Scientist: This site on the ABM domain-containing protein mixes greasy helical side chains, basic residues and acidic loops. How does an antibody cover the nonpolar part while satisfying the charges around it?

The target sequence is: MIRFRVGEAVQREFGPRLAAAVEVLSRQKGFVAARTGRNVDDPELLALTMEWENVGSYRRALSPFEVKMAAVPLLSEAIDEPTAYESFEAAHLP

The starting antibody Fv is: VH: QVQLVQSGAEVKKPGASVKVSCKASGYTFTSNFMQWVRQAPGQGLEWMGEIIPDDNEAEYTENFKDRVTMTRDTSTSTVYMELSSLRSEDTAVYYCAREILRKGLFKLFDVWGQGTLVTVSS VL: DIQMTQSPSSLSASVGDRVTITCGASENIDILLNWYQQKPGKAPKLLIYGASNLADGVPSRFSGSGSGTDFTLTISSLQPEDFATYYCQNTFESPYTFGQGTKVEIK

Colleague: It starts with heavy CDR-H3 across the target's helices and an adjoining loop, flanked by other loops from both chains. Numbering is sequential along each chain, and residues without a heavy or light label are the target's. Every structure and outcome here comes from computation, with nothing measured in an assay.

Scientist: Take the starting design as the current lead. Is any binding benefit predicted from heavy Asn32 to Tyr with heavy Leu105 to Lys?

Colleague: None; the pair is a large predicted liability. In the lead, heavy Leu105 in CDR-H3 rests on the target's Val72 and Leu75, while heavy Asn32 in CDR-H1 only grazes Arg59. The variant cannot be placed reliably. A charge on that greasy patch is a plausible cause, but this variant cannot separate the substitutions.

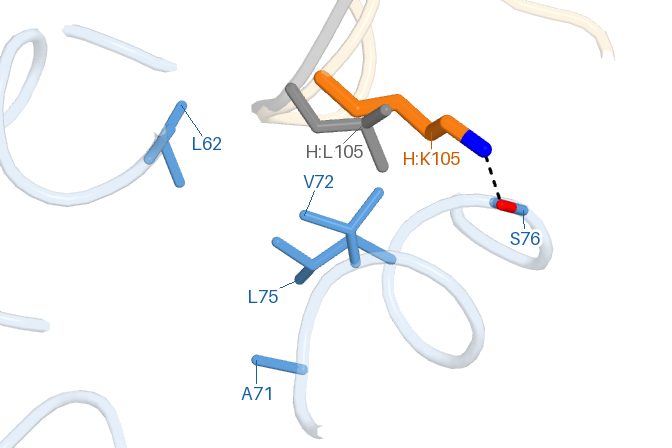
Heavy Leu105 to Lys near the target's Val72 and Leu75, with the old side chain gray, the new one orange and target residues blue. Here and below, any dashes link polar atoms that lie close in one sampled model; the text follows the consensus of the predictions, so the two can differ.

Scientist: True or false: heavy Leu105 to Arg alone would favor binding in the model.

Colleague: False; it is predicted to disfavor binding strongly, again without a trustworthy pose. This time the position is isolated. I infer that Val72 and Leu75 offer a positive charge nothing to compensate for the water it would shed.

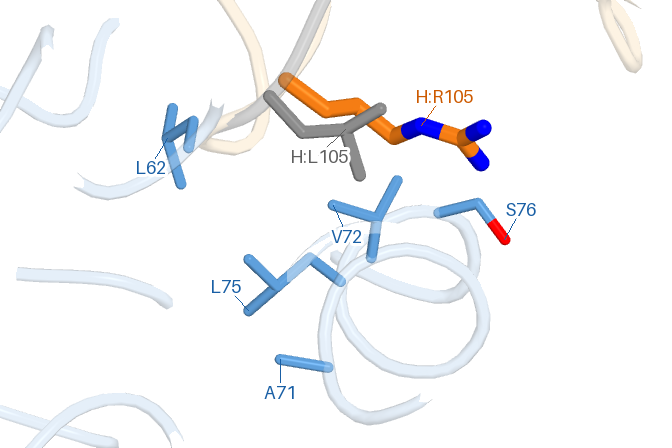
Heavy Leu105 to Arg beside the target's Leu62, Val72 and Leu75.

Scientist: Can heavy Leu105 to Phe be regarded as beneficial?

Colleague: No, it is predicted to be inconsequential. The ring keeps Val72 and Leu75 and also reaches Leu62. The patch seems to accept a larger nonpolar group, though the extra contact earns nothing evident. The lead keeps leucine.

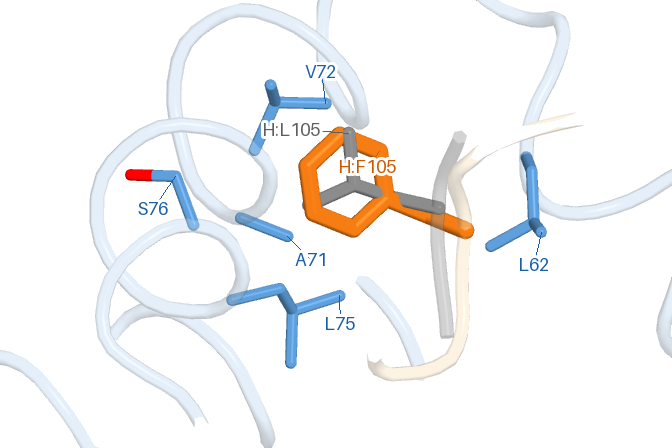
Heavy Leu105 to Phe among the target's Leu62, Val72 and Leu75.

Scientist: Gain, loss or no change from heavy Asn32 to Tyr alone?

Colleague: No predicted change. Tyrosine skims Arg59 just as asparagine does, and neighboring heavy Phe33 picks up Arg60. That points to the lysine as the trouble in the earlier pair.

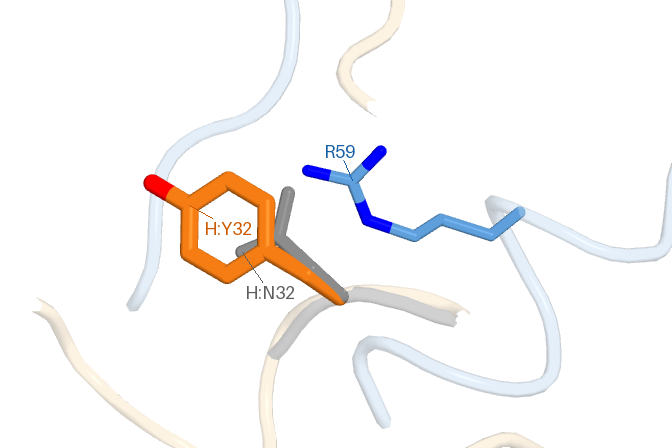
Heavy Asn32 to Tyr near the target's Arg59.

Scientist: Is it favorable or unfavorable to combine heavy Asp54 to Lys, Arg102 to Asn and Lys107 to Tyr?

Colleague: Unfavorable for predicted binding. Heavy Arg102 in CDR-H3 gives up a salt bridge to Asp80, whereas heavy Asp54 in CDR-H2 only brushes Asn54 and Val55, and heavy Lys107 only brushes Arg59. The lost bridge is the obvious suspect, but with no dependable pose the blame stays shared.

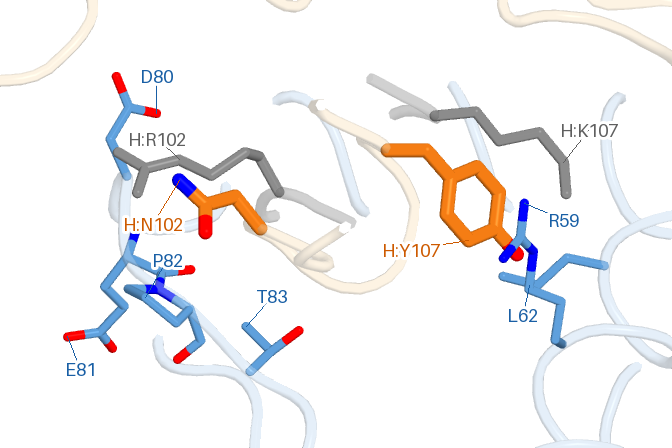
Heavy Arg102 to Asn and Lys107 to Tyr, with the target's Arg59 and Asp80.

Scientist: Suppose the lead acquires heavy Ser31 to Asn, heavy Glu99 to Lys and light Ile31 to Leu. Which way would binding move?

Colleague: Downward, the model predicts, and the complex becomes uncertain. In the lead, heavy Ser31 touches Val55 and hydrogen-bonds to Arg59 through its backbone, and light Ile31 hardly meets Ser76. Heavy Glu99 in CDR-H3 forms a salt bridge with Arg59, so lysine could turn attraction into repulsion, although that isn't isolated.

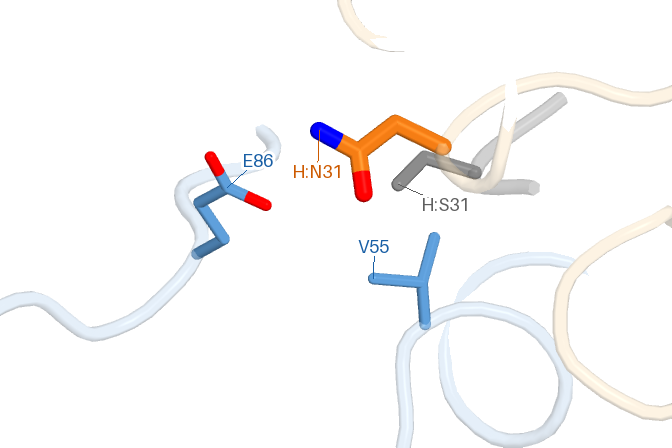
Heavy Ser31 to Asn beside the target's Val55 and Glu86.

Scientist: Any predicted benefit from heavy Glu57 to Tyr?

Colleague: No benefit, no harm. This CDR-H2 glutamate makes only glancing contact with Arg60, while tyrosine lies against it. Ring packing may simply replace a loose electrostatic attraction. The lead is unchanged.

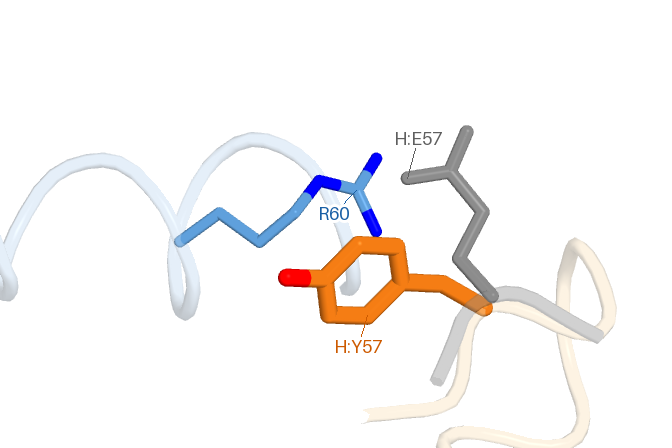
Heavy Glu57 to Tyr beside the target's Arg60.

Scientist: True or false: heavy Phe33 to Met, Asp55 to Trp and Arg102 to Gly together would favor binding.

Colleague: False; they are predicted to disfavor it. They remove the ring lying against Arg59, heavy Asp55's salt bridge to Arg60 and heavy Arg102's bridge to Asp80. No convincing arrangement emerges, so I can't say which loss matters most.

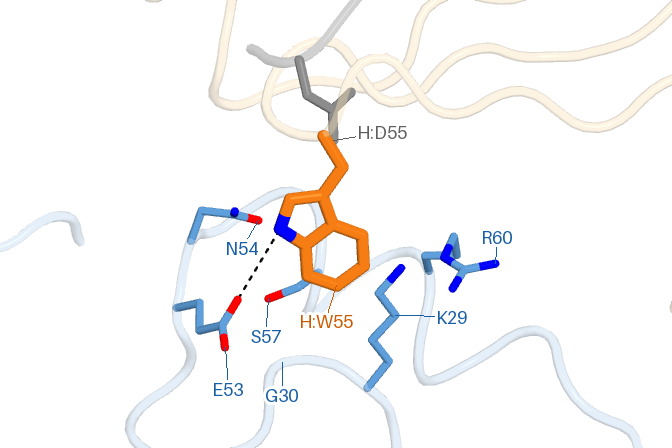
Heavy Asp55 to Trp near the target's Asn54, Ser57 and Arg60.

Scientist: Can heavy Thr28 to His, heavy Asn32 to Lys and light Ile31 to Asn be regarded as beneficial?

Colleague: No, the set looks inconsequential in the prediction. Histidine keeps threonine's contact with Glu86 and adds a hydrogen bond, and the light-chain asparagine bonds to Ser76. But lysine brings a like charge close to Arg59. These effects may cancel, or each may be small. None is carried forward.

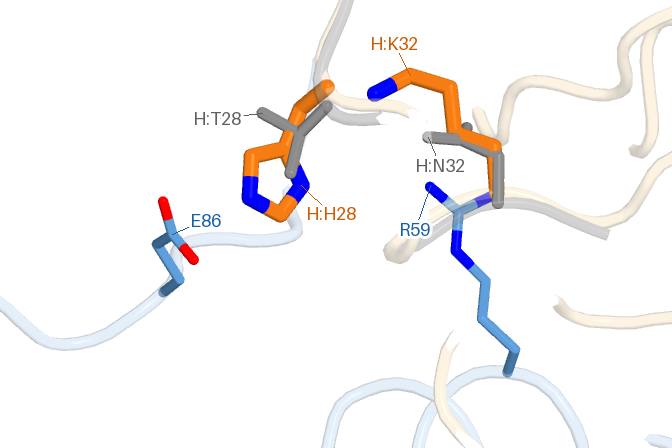
Heavy Thr28 to His and Asn32 to Lys, with the target's Glu86 and Arg59.

Scientist: Gain, loss or no change from heavy Arg102 to Asp, heavy Gly104 to Leu and light Leu32 to Gly?

Colleague: A predicted loss, with no settled binding mode. Aspartate would face Asp80 with the same charge. Leucine adds bulk where heavy Gly104 hydrogen-bonds through its backbone to Thr83, and glycine removes the side chain that light Leu32 lays against Lys68. Any of these could hurt.

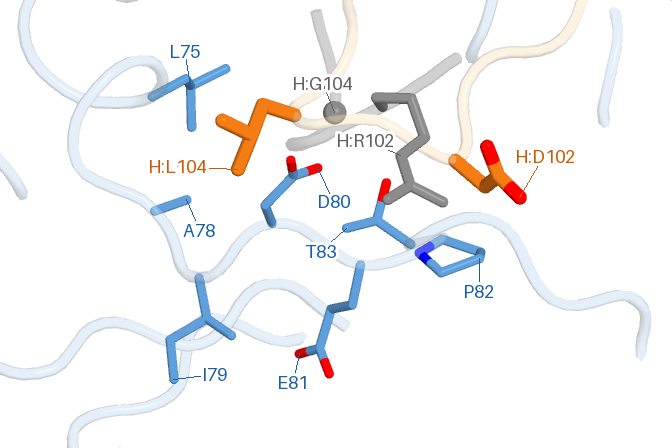
Heavy Gly104 to Leu and Arg102 to Asp, laid onto the earlier design's pose, near the target's Asp80 and Thr83.

Scientist: Is heavy Asn32 to Gly favorable or unfavorable?

Colleague: Neither; predicted binding stays level. The faint contact with Arg59 disappears at no apparent cost. With tyrosine also neutral, this side chain seems to contribute little in the current lead.

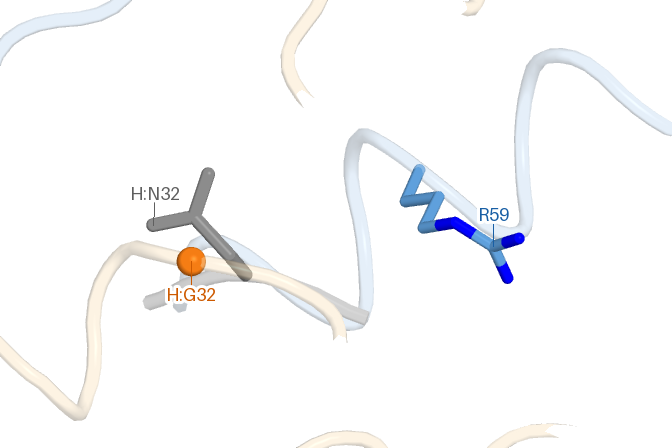
Heavy Asn32 to Gly near the target's Arg59.

Scientist: If the lead acquires heavy Ser31 to Gly, where does binding go?

Colleague: Upward, according to the prediction, and this becomes the current lead. The CDR-H1 residue loses its contact with Val55 but keeps its backbone hydrogen bond to Arg59, while heavy Phe33 and Glu57 both settle against Arg60. Perhaps dropping the side chain lets neighboring residues seat better.

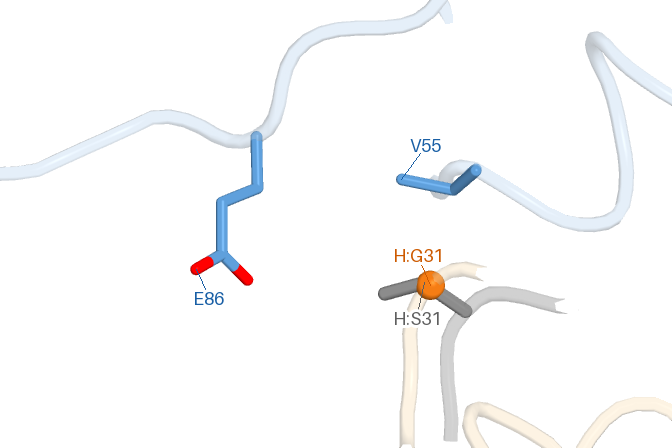
Heavy Ser31 to Gly beside the target's Val55 and Glu86.

Scientist: Any benefit from adding heavy Asp54 to Glu, heavy Leu105 to Tyr and light Tyr96 to Gly?

Colleague: Yes, a predicted benefit, and the lead takes all three. The longer glutamate goes from slight contact to resting on Asn54 and hydrogen-bonding to the backbone of Val55 and Gly56. Where leucine meets Val72, Leu75 and Ser76, tyrosine covers Leu62, Lys68, Ala71, Val72 and Leu75 and bonds to Leu62's backbone. Light position 96 has no lasting target contact either way. Heavy Gly104 gains a backbone bond to Tyr58, while heavy Gly31 loses its bond to Arg59.

Since phenylalanine was neutral at heavy 105, tyrosine's hydroxyl may matter, offering a polar bond without a charge. Still, no single substitution can take the credit.

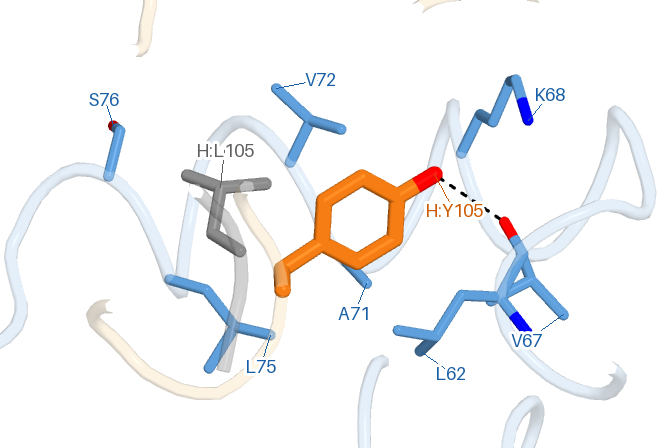
Heavy Leu105 to Tyr among the target's Leu62, Lys68, Ala71, Val72 and Leu75.

Scientist: True or false: heavy Ile100 to Leu with light Leu32 to Ile would favor binding.

Colleague: False; predicted binding falls sharply. Heavy position 100 loses only a marginal touch on Arg59, and light position 32 in CDR-L1 keeps Val72 but releases Lys68. Heavy Tyr105 also loses its bond to Leu62, heavy Lys103 its packing against Ser76, and heavy Phe106 its contact with Val72, despite new contacts at Gly56 and Pro82. Moving a side-chain branch, at either position, may shift how CDR-H3 sits.

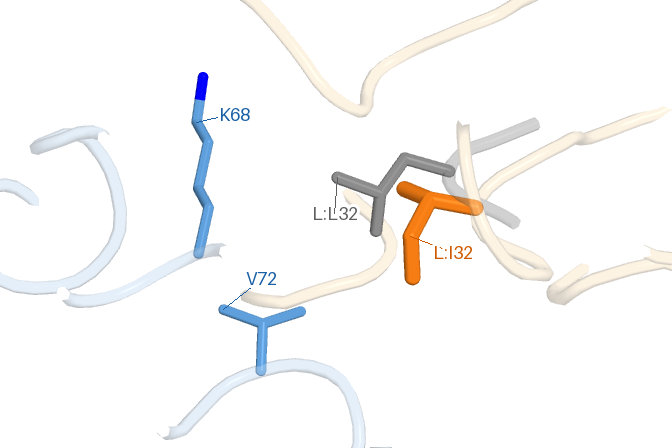
Light Leu32 to Ile beside the target's Lys68 and Val72.

Scientist: Can heavy Phe33 to Leu with light Phe92 to Gln be regarded as beneficial?

Colleague: Yes, the prediction improves, and both join the lead. Leucine keeps Arg59 but lets go of Gly56. In CDR-L3, glutamine gives up Phe65, stays against Lys68 and hydrogen-bonds to it with its side chain, where phenylalanine uses its backbone. An amide plausibly suits a lysine's charged tip, though neither substitution is isolated. The gain comes despite heavy Glu54 losing its bond to Gly56 and light Leu32 losing Val72.

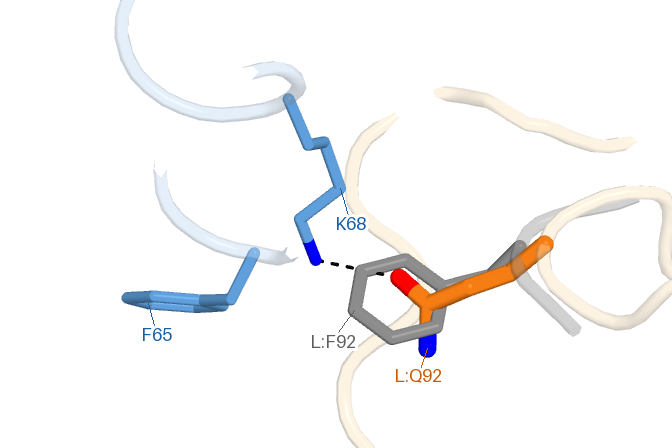
Light Phe92 to Gln beside the target's Phe65 and Lys68.

Scientist: Gain, loss or no change from heavy Asp55 to Gln, Arg102 to Tyr and Lys107 to Arg?

Colleague: A loss in predicted binding. Glutamine trades a by now slight contact with Arg60 for packing against Asn54 and a bond to Gly56's backbone. Tyrosine touches Asp80 but cannot replace the salt bridge, and heavy position 107 stays off the target. Heavy Glu99 also loses a backbone bond to Arg59, and heavy Lys103 loses Leu75. Every variant replacing heavy Arg102 fares worse, which suggests its charge matters, although it never changes alone.

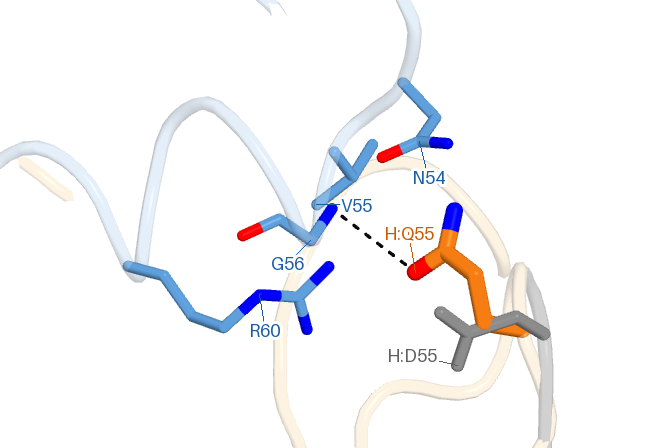
Heavy Asp55 to Gln near the target's Asn54, Gly56 and Arg60.

Scientist: Favorable or unfavorable: heavy Glu99 to Tyr, Lys103 to Ile and Tyr105 to Val?

Colleague: Strongly unfavorable in the prediction, with no credible pose. In the lead, heavy Glu99 pairs with Arg59, heavy Lys103 runs along Leu75, Ser76, Ala78 and Asp80 and bonds to Ser76's backbone, and heavy Tyr105 covers the nonpolar patch. Tyrosine lacks glutamate's charge, and the short, branched replacements probably lack the reach, but their separate costs are unknown.

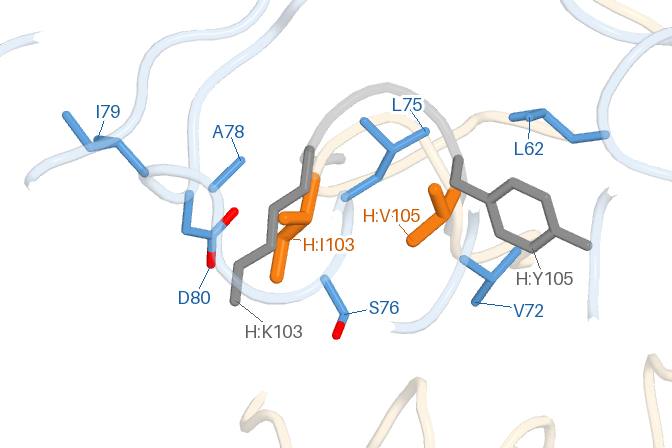
Heavy Lys103 to Ile and Tyr105 to Val, with the target's Leu62, Val72, Leu75, Ser76 and Asp80.

Scientist: Which design comes out best overall?

Colleague: The one carrying heavy Ser31 to Gly, Phe33 to Leu, Asp54 to Glu and Leu105 to Tyr, plus light Phe92 to Gln and Tyr96 to Gly. It is predicted to bind far better than the start, with a confidently modelled interface.

Its sequence is: VH: QVQLVQSGAEVKKPGASVKVSCKASGYTFTGNLMQWVRQAPGQGLEWMGEIIPEDNEAEYTENFKDRVTMTRDTSTSTVYMELSSLRSEDTAVYYCAREILRKGYFKLFDVWGQGTLVTVSS VL: DIQMTQSPSSLSASVGDRVTITCGASENIDILLNWYQQKPGKAPKLLIYGASNLADGVPSRFSGSGSGTDFTLTISSLQPEDFATYYCQNTQESPGTFGQGTKVEIK

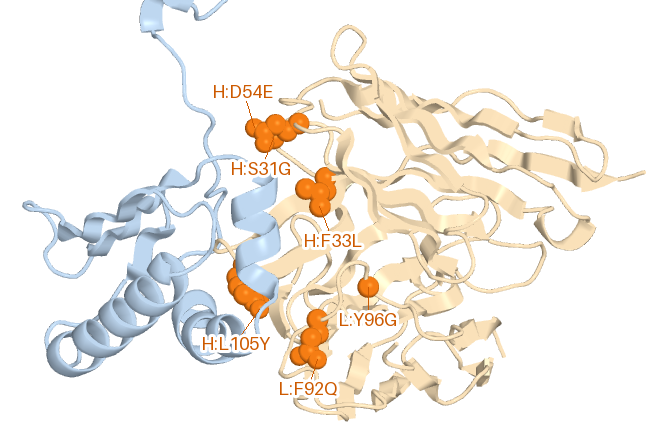
The whole final complex, with the target pale blue, the binder pale orange and side chains that differ from the start as orange spheres.

Scientist: So what does this target want from a binder?

Colleague: The predictions favor a CDR-H3 that covers the helical patch around Leu62, Val72 and Leu75 with large, uncharged side chains: heavy Leu101, Tyr105 and Phe106. Around it they favor complementary charges, with heavy Glu99 at Arg59 and heavy Arg102 at Asp80, which light Tyr49 also hydrogen-bonds. Heavy Lys103 supplies reach toward Ser76, and heavy Gly104 supplies backbone bonds to Tyr58 and Thr83. At the edges, they favor glycine at heavy 31 and, as parts of combined changes, glutamate at heavy 54, leucine at heavy 33 and glutamine at light 92, facing Lys68.

They argue most clearly against positive charge at heavy 105. Less directly, they warn against breaking the salt bridges to Arg59 and Asp80, and against assuming that leucine and isoleucine are interchangeable at heavy 100 and light 32. Heavy 32 and 57 look tolerant in the starting design, where an added contact alone brings no predicted gain.